Scientist: The target is an NfeD-like C-terminal domain-containing protein from Actinomycetota, with the sequence MTPTSPLGSQVPDDASQDLVGTIGWVTVPIVIGHPGEVVVPVRGGTEAFAAWSDEPVAKNTRVVVVECRTARSVSVSPLNLG

The starting nanobody, numbered sequentially rather than by an antibody scheme, is EVQLVESGGGLVQPGGSLRLSCAASGVTSGAIYMGWFRQAPGKGREFVATHRVEGSGYRTNYADSVKGRFTISRDNAGNSVYLQMNSLRAEDTAVYYCLFVFISPSNPDSLDGYWGQGTQVTVSS

A model of the two together, with the target as the first chain:
């Protein structure tokens, strides 16, 4: 529920909002050479992106967005808990 | 309340070195993910380096643009992360931000992410 803004305002940022550093989760597994899908919070809701990683990432894994590759695709780093 | 404070930024000549630090306060356990990101004027925020838990150990990753020049490290407690920046170039000029992710102390299925306020690095002759 934490917005990208530090002040706790309900007003979302505009469409140029940077997704890098946002925490999301995997909805379609990522494998080497084939993207999966992640869902991330954007503009007060959630949005799905094609997701790439240099390691396999299972469904339901939490991730950090590390790169916006295109308007609809991101690179992610997994937040493995053990 | 968790707070992250970056330090170590400044003005340096090309080819020089800087060491950035990010210290977390108000935490009860170490972070599972510590990362450095940067934002140059007029550009989006860009991944630099990560130090994260992986299995029973840790994994580091670097953006291609900084490999071989930057080294990420942490303290033993997982409350501080460092970025040693060598062979600095004009293109490394940016505000550098740290991001820490913790397992919530009240709910182990929940993650809490925190950003620092940033430290300016300027590489200029």
């Amino acid at each position: 529920m934490t917005p990208t803004s530090p002040l706790g305002s309900q007003v979302p940022d505009d469409a140029s909002q940077d997704l890098v550093g946002t925490i999301g989760w995997v909805t379609v597994p990522i494998v080497i050479g084939h993207p999966g899908e992640v869902v991330v919070p954007v503009r007060g809701g959630t949005e799905a992106f094609a997701a790439w990683s240099d390691e396999p990432v299972a469904k339901n894994t939490r991730v950090v967005v590390v790169e916006c590759r295109t308007a609809r695709s991101v690179s992610v780093s997994p937040l493995n808990l053990g | 309340e968790v707070q992250l404070v970056e330090s170590g930024g400044g003005l340096v000549q090309p080819g020089g070195s800087l060491r950035l630090s990010c210290a977390a306060s108000g935490v009860t356990s170490g972070a599972i993910y510590m990362g450095w990101f940067r934002q140059a004027p007029g550009k989006g925020r860009e991944f630099v380096a990560t130090h994260r838990v992986e299995g029973s150990g840790y994994r580091t990753n670097y953006a291609d643009s900084v490999k071989g020049r930057f080294t990420i490290s942490r303290d033993n407690a997982g409350n501080s992360v460092y970025l040693q920046m060598n062979s600095l170039r004009a293109e490394d000029t940016a505000v550098y931000y740290c991001l820490f992710v913790f397992i919530s102390p009240s709910n182990p299925d929940s993650l809490d992410g925190y950003w620092g306020q940033g430290t300016q690095v300027t590489v200029s002759s």

Colleague: Every structure and effect here is computed, not measured.

Scientist: In the binder's CDR2, R52 forms a salt bridge with target E55, hydrogen-bonds to S77 and rests against P78. What's the verdict on R52→K?

Colleague: Favorable: much stronger predicted binding, so this becomes the working design. Lysine keeps the E55 and S77 interactions and hydrogen-bonds to the P78 backbone. Its compact charged tip probably fits among these three partners better than arginine's broad one.

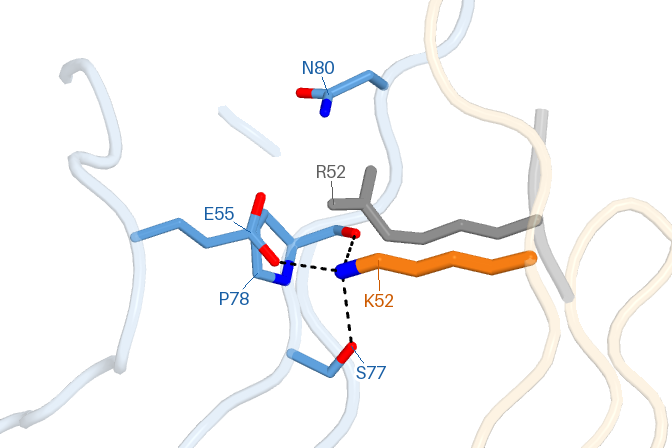
R52→K beside target E55, S77 and P78, with the old side chain gray, the new orange and target residues blue. These views use one predicted model apiece and draw its polar contacts as dashes; a bond that most other predictions lack is treated as absent in the text.

Scientist: Binder I32, in CDR1, now touches target L81, while CDR2's E54 sits near the like-charged target E55. True or false: I32→A + E54→Y would cost binding.

Colleague: True, much predicted binding is lost. Tyrosine hydrogen-bonds to E55 and meets N80, but alanine hardly reaches L81, and the binder shifts. Lost hydrophobic contact or tyrosine's bulk may outweigh removing the repulsion.

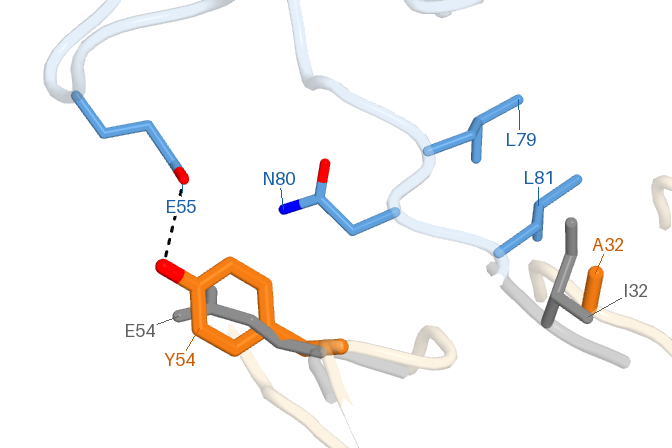
I32→A + E54→Y with target E55, N80 and L81.

Scientist: Binder K52 holds target E55, S77 and P78, E54 neighbors E55, and CDR3's G113 grazes I23. Which way does affinity move with K52→E + E54→S + G113→A?

Colleague: Sharply downward in the prediction, with no reliable placement of the binder. Glutamate facing E55 would turn attraction into repulsion, a plausible cause, though three residues change together.

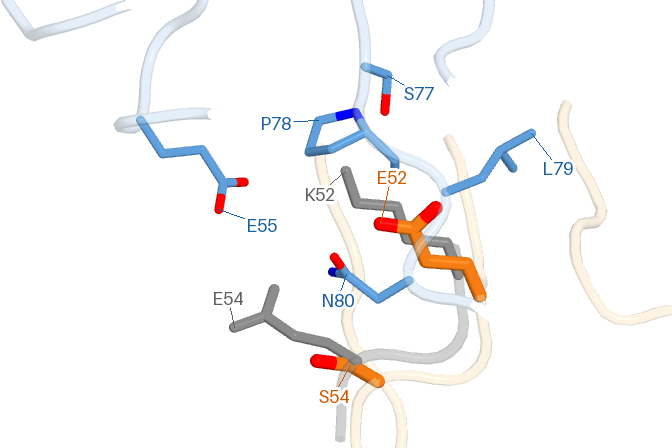
K52→E + E54→S near target E55, S77 and P78.

Scientist: Binder Y33, in CDR1, lies against target V64 and L79. Any benefit from Y33→V + K52→R, which also alters the E55 partner?

Colleague: None. It's a large predicted liability, and the binding arrangement becomes uncertain. Valine may be too short to cover that hydrophobic pair, and arginine has already fared worse than lysine.

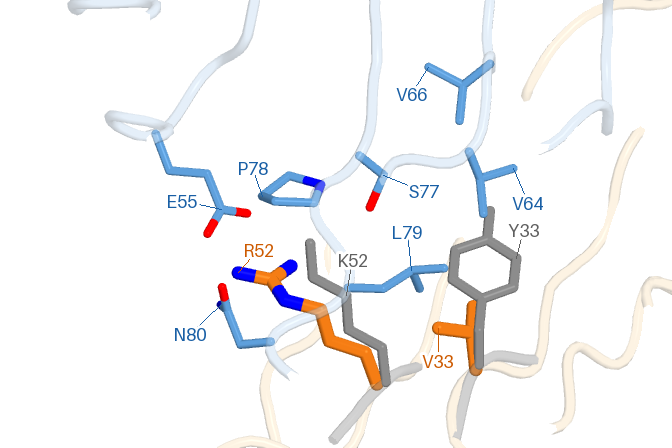
Y33→V + K52→R overlaid on the earlier pose, with target E55, V64 and L79.

Scientist: Binder D112, in CDR3, has no stable target contact, unlike K52 with its three partners. With K52→R + D112→E, is binding tightened or loosened?

Colleague: Loosened, by the look of the model. E112 finds no lasting partner, while arginine keeps E55 and S77 but loses the P78 backbone bond. That fits the first design's preference for lysine.

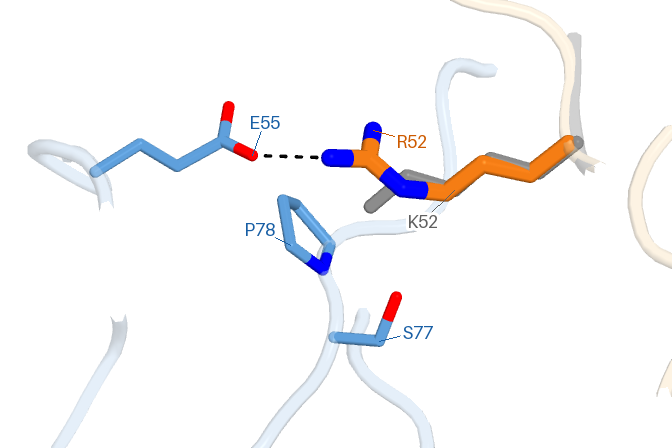
K52→R with target E55, S77 and P78.

Scientist: What's expected from Y33→V + T50→N? Binder Y33 covers target V64 and L79, and CDR2's T50 just brushes S77.

Colleague: Binding is likely much impaired relative to the working design, with no convincing complex. Removing the ring is again suspect, but asparagine could contribute.

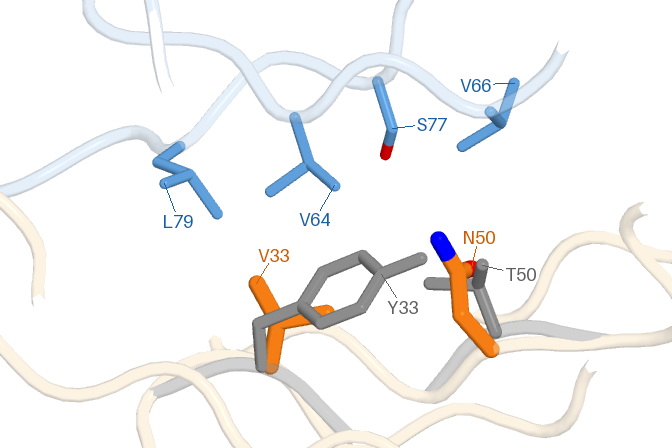
Y33→V + T50→N overlaid on the earlier pose, with target V64, S77 and L79.

Scientist: What's the verdict on I32→M, at the binder's contact with target L81?

Colleague: Unfavorable: weaker predicted binding. Methionine reaches both L79 and L81, and binder R45 meets V20, but framework residues F37 and W115 lose V66 and V20, respectively. Extra reach here may unsettle packing elsewhere.

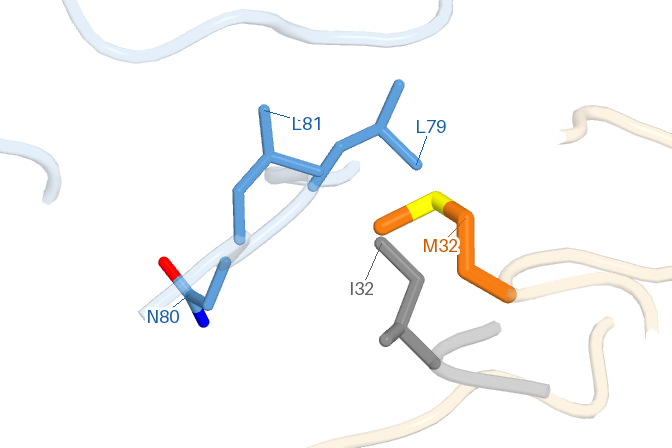
I32→M with target L79, N80 and L81.

Scientist: True or false: K52→Y, at the binder's link to target E55, S77 and P78, would cost binding.

Colleague: True, the predicted loss is large, and no dependable pose emerges. Tyrosine can donate a hydrogen bond, but it is bulky and lacks the positive charge this site seems to need.

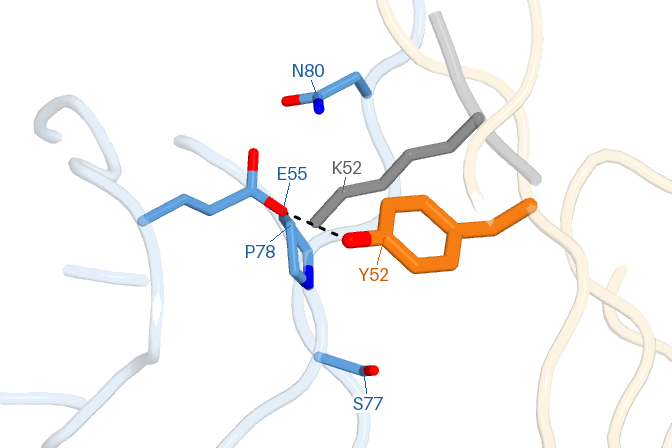
K52→Y with target E55, S77 and P78.

Scientist: Where does affinity go with Y33→T, replacing the binder's ring against target V64 and L79?

Colleague: Far downward, by prediction, leaving the binder's position unresolved. This substitution stands alone, so Y33 itself matters. Threonine retains a hydroxyl but presumably cannot replace the ring's broad hydrophobic face.

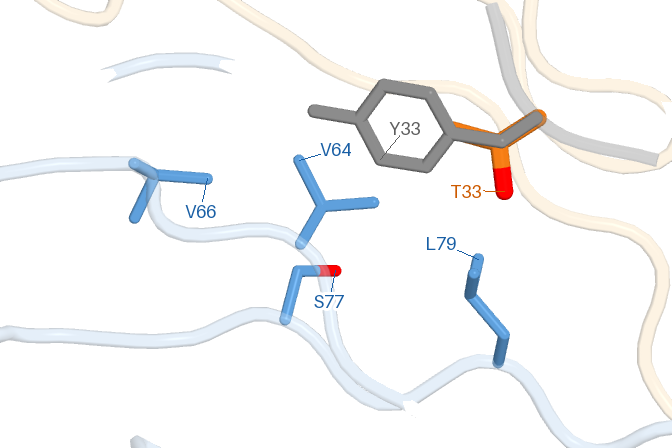
Y33→T overlaid on the earlier pose, with target V64 and L79.

Scientist: Binder G30, in CDR1, has no consistent contact, and CDR3's D109 makes a backbone hydrogen bond with target R62. Any benefit from G30→S + D109→S?

Colleague: No predicted benefit, no harm, so neither is kept. S30 stays free, S109 only skims R62, and binder I32 loses L81. Those contacts seem dispensable here.

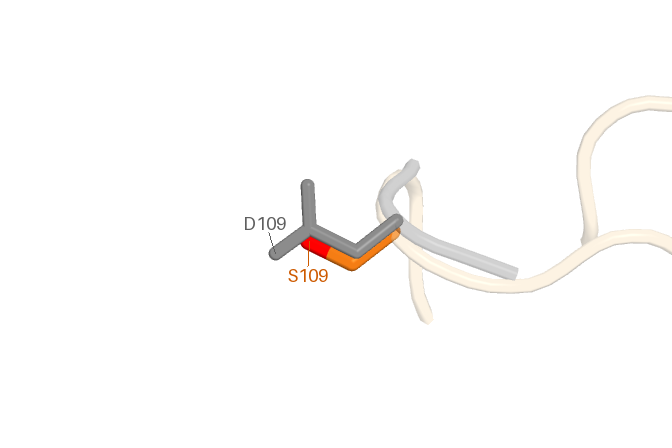
D109→S, with no target residue close enough to draw.

Scientist: In the working design, I32 meets target L81, K52 pairs with E55, and D109 bonds to R62. Does I32→K + K52→L + D109→A tighten or loosen binding?

Colleague: It loosens greatly in the model, which offers no trustworthy arrangement. Leucine cannot form K52's salt bridge or side-chain hydrogen bonds, and K32 brings charge to a hydrophobic contact. Either could matter.

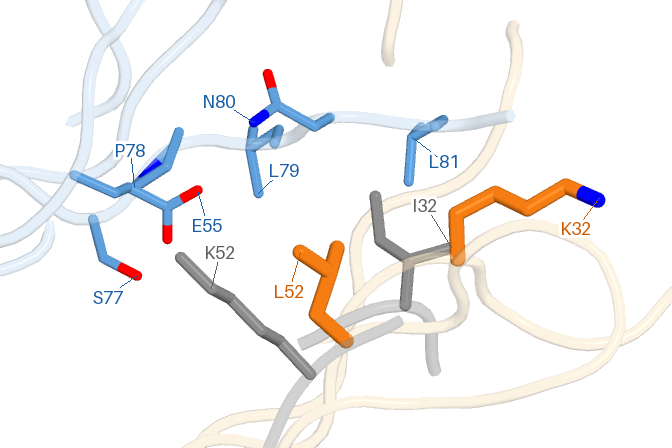
I32→K + K52→L with target E55, S77 and L81.

Scientist: What's the expected outcome of I32→R alone, beside target L81?

Colleague: Likely impaired binding. Arginine keeps L81 and hydrogen-bonds to the N80 backbone, but binder D109 loses its R62 bond and W115 leaves V20. As with methionine, a longer side chain may disturb the wider fit.

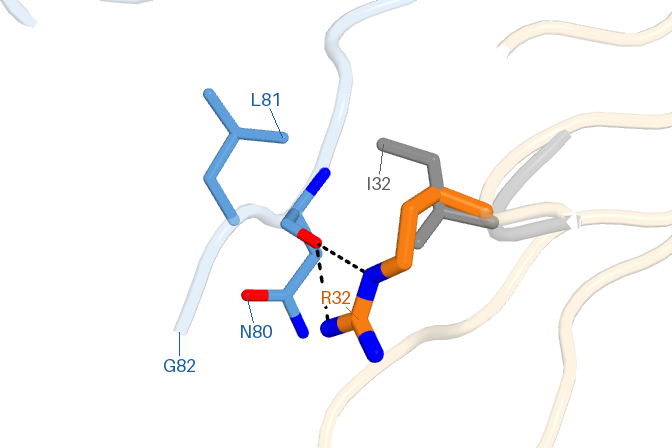
I32→R near target N80 and L81, with the old binder overlaid on the new pose.

Scientist: In the binder's CDR3, L99 touches target G21, and L111 contacts I23, R62 and L81. What's the verdict on L99→Y + L111→V?

Colleague: Favorable: stronger predicted binding, and both enter the working design. Tyrosine keeps G21, hydrogen-bonds to its backbone and reaches V64. Valine retains I23 and L81 but releases R62, while binder I32 moves from L81 to L79. Glycine leaves its backbone accessible, which may suit tyrosine, though the credit can't be divided.

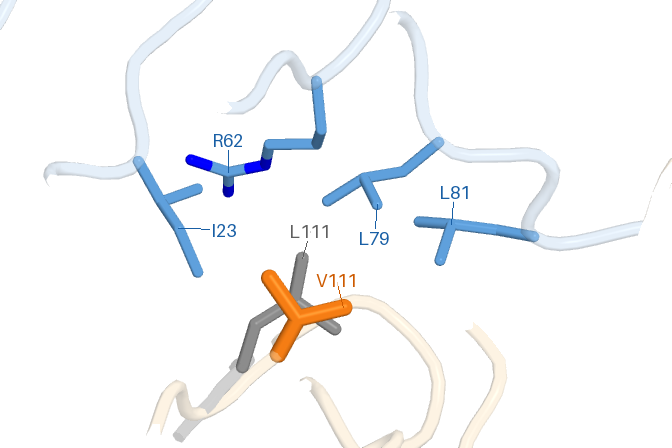
L111→V with target I23, R62, L79 and L81.

Scientist: Binder D112 now lightly brushes target I23. True or false: D112→Y would cost binding.

Colleague: False; predicted binding is retained but not improved, so D112 stays. Tyrosine also scarcely touches I23, suggesting a peripheral position. Elsewhere, binder V53 meets N80.

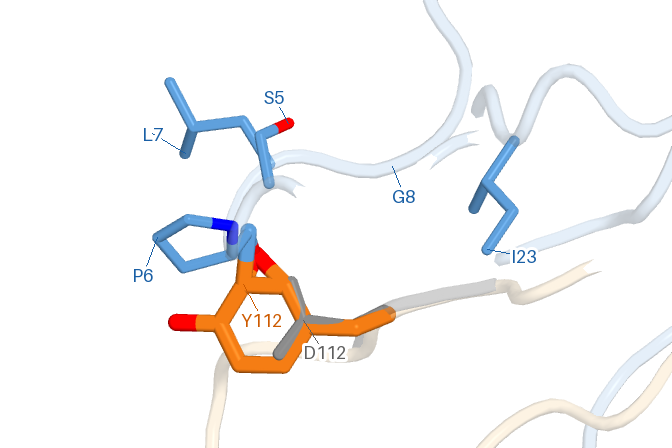
D112→Y near target P6, L7 and I23, with the old binder overlaid on the new pose.

Scientist: Binder Y33 still covers target V64 and L79. Which way does affinity move with Y33→V alone?

Colleague: Steeply downward in the prediction, with no settled binding mode. Valine fares poorly without any accompanying substitution, as threonine did, so hydrophobicity without the ring's size appears insufficient.

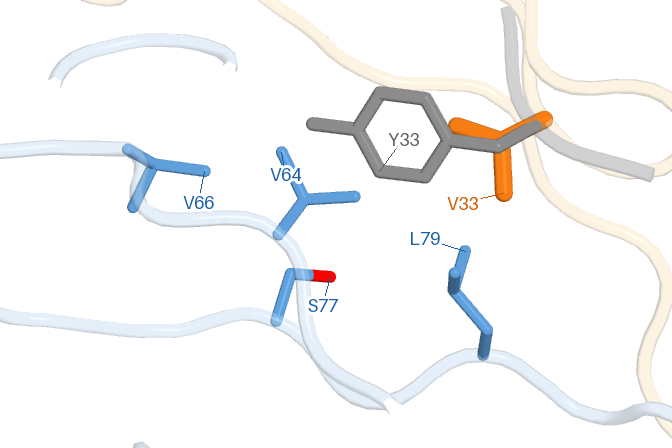
Y33→V overlaid on the earlier pose, with target V64 and L79.

Scientist: Binder K52 engages target E55, S77 and P78, its neighbor V53 grazes N80, and Y99 contacts G21 and V64. Any benefit from K52→I + V53→T + Y99→V?

Colleague: None. It's a severe predicted liability, and the binder can't be placed with confidence. Side-chain hydrogen bonding is removed at two sites, along with lysine's charge, so the causes are entangled.

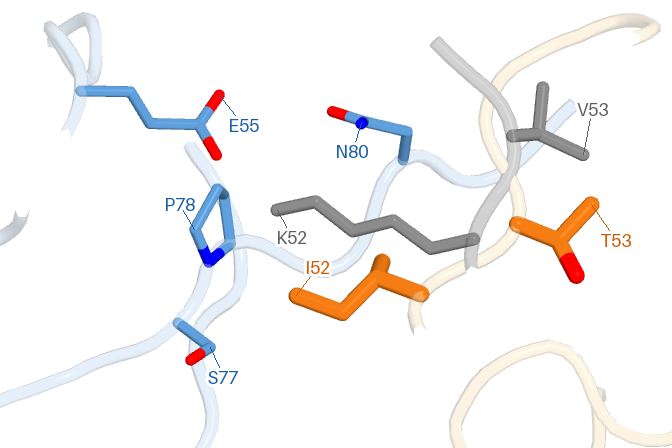
K52→I + V53→T with target E55, P78 and N80.

Scientist: Along the binder's CDR3, D109 now only skims target R62, S110 has no regular partner, and G113 grazes I23. With D109→R + S110→N + G113→S, is binding tightened or loosened?

Colleague: Tightened, going by the model, and all three join the working design. N110 hydrogen-bonds to R62, S113 settles against I23, and binder V111 adds L79, while R109 only brushes R62 and L81. Asparagine's amide suits an arginine partner, and serine offers more surface than glycine, but no substitution is isolated.

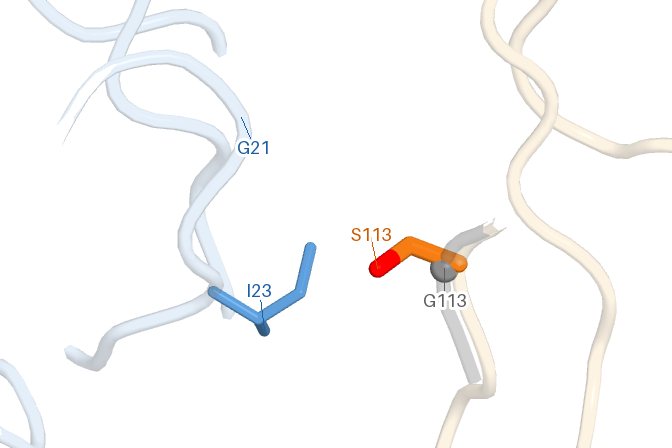
G113→S with target G21 and I23.

Scientist: Binder D112 now makes no persistent target contact. What's expected from D112→E?

Colleague: Binding is likely comparable, so the working design stands. Glutamate also lacks a steady partner. This suggests that arginine caused the earlier loss with K52→R + D112→E.

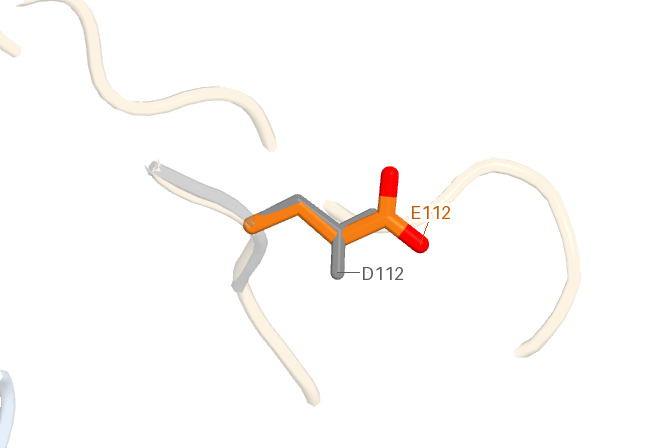
D112→E, with no target residue close enough to draw.

Scientist: Binder Y99 bonds to target G21's backbone and lies against G21 and V64. What's the verdict on Y99→G?

Colleague: Unfavorable: much weaker predicted binding. Glycine makes no lasting contact. Binder W115 takes up a hydrogen bond to G21's backbone but loses V20. Replacing the bond apparently doesn't make up for the missing ring.

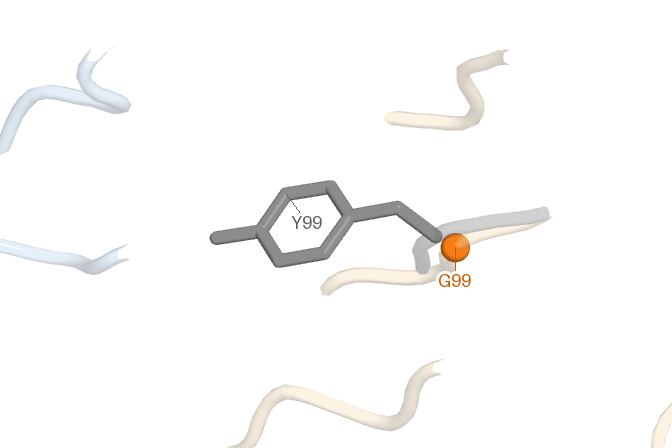
Y99→G, with the old binder overlaid on the new pose and no target residue close enough to draw.

Scientist: Which design is best overall?

Colleague: The one carrying R52→K + L99→Y + D109→R + S110→N + L111→V + G113→S. It has a confidently modelled interface and far stronger predicted binding than the start. Its sequence is EVQLVESGGGLVQPGGSLRLSCAASGVTSGAIYMGWFRQAPGKGREFVATHKVEGSGYRTNYADSVKGRFTISRDNAGNSVYLQMNSLRAEDTAVYYCYFVFISPSNPRNVDSYWGQGTQVTVSS

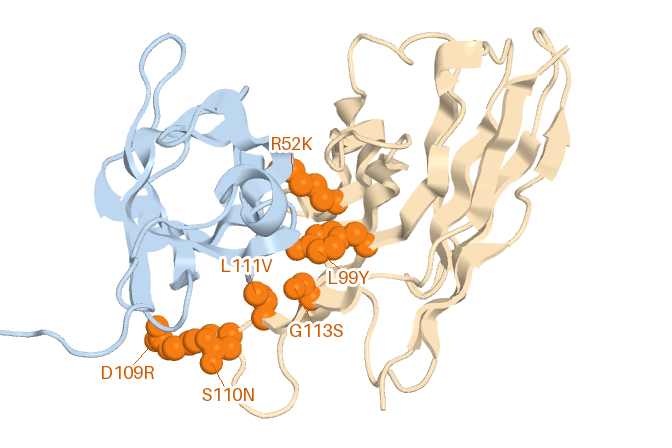
The final complex, with the target pale blue, the binder pale orange and side chains that differ from the start as orange spheres.

Scientist: What does this target want from a binder?

Colleague: The predictions favor hydrophobic coverage of its strands, with well-fitted polar contacts alongside. On the binder, that means lysine at 52 for target E55, S77 and P78, tyrosine at 33 over V64 and L79, and tyrosine at 99 against G21 and V64. Isoleucine suits 32 better than methionine or arginine.

In CDR3, V111 and S113 against target I23, and N110 bonded to R62, belong to favored combinations, while 112 tolerates each substitution tried. Binder F37, F47 and W115 cover the V20, G21 and V66 patch, V101 meets I23, and R59 pairs with E55, though none is tested by substitution.

The predictions argue against shrinking either tyrosine, replacing K52 even with arginine, or gaining a local contact at the expense of packing elsewhere.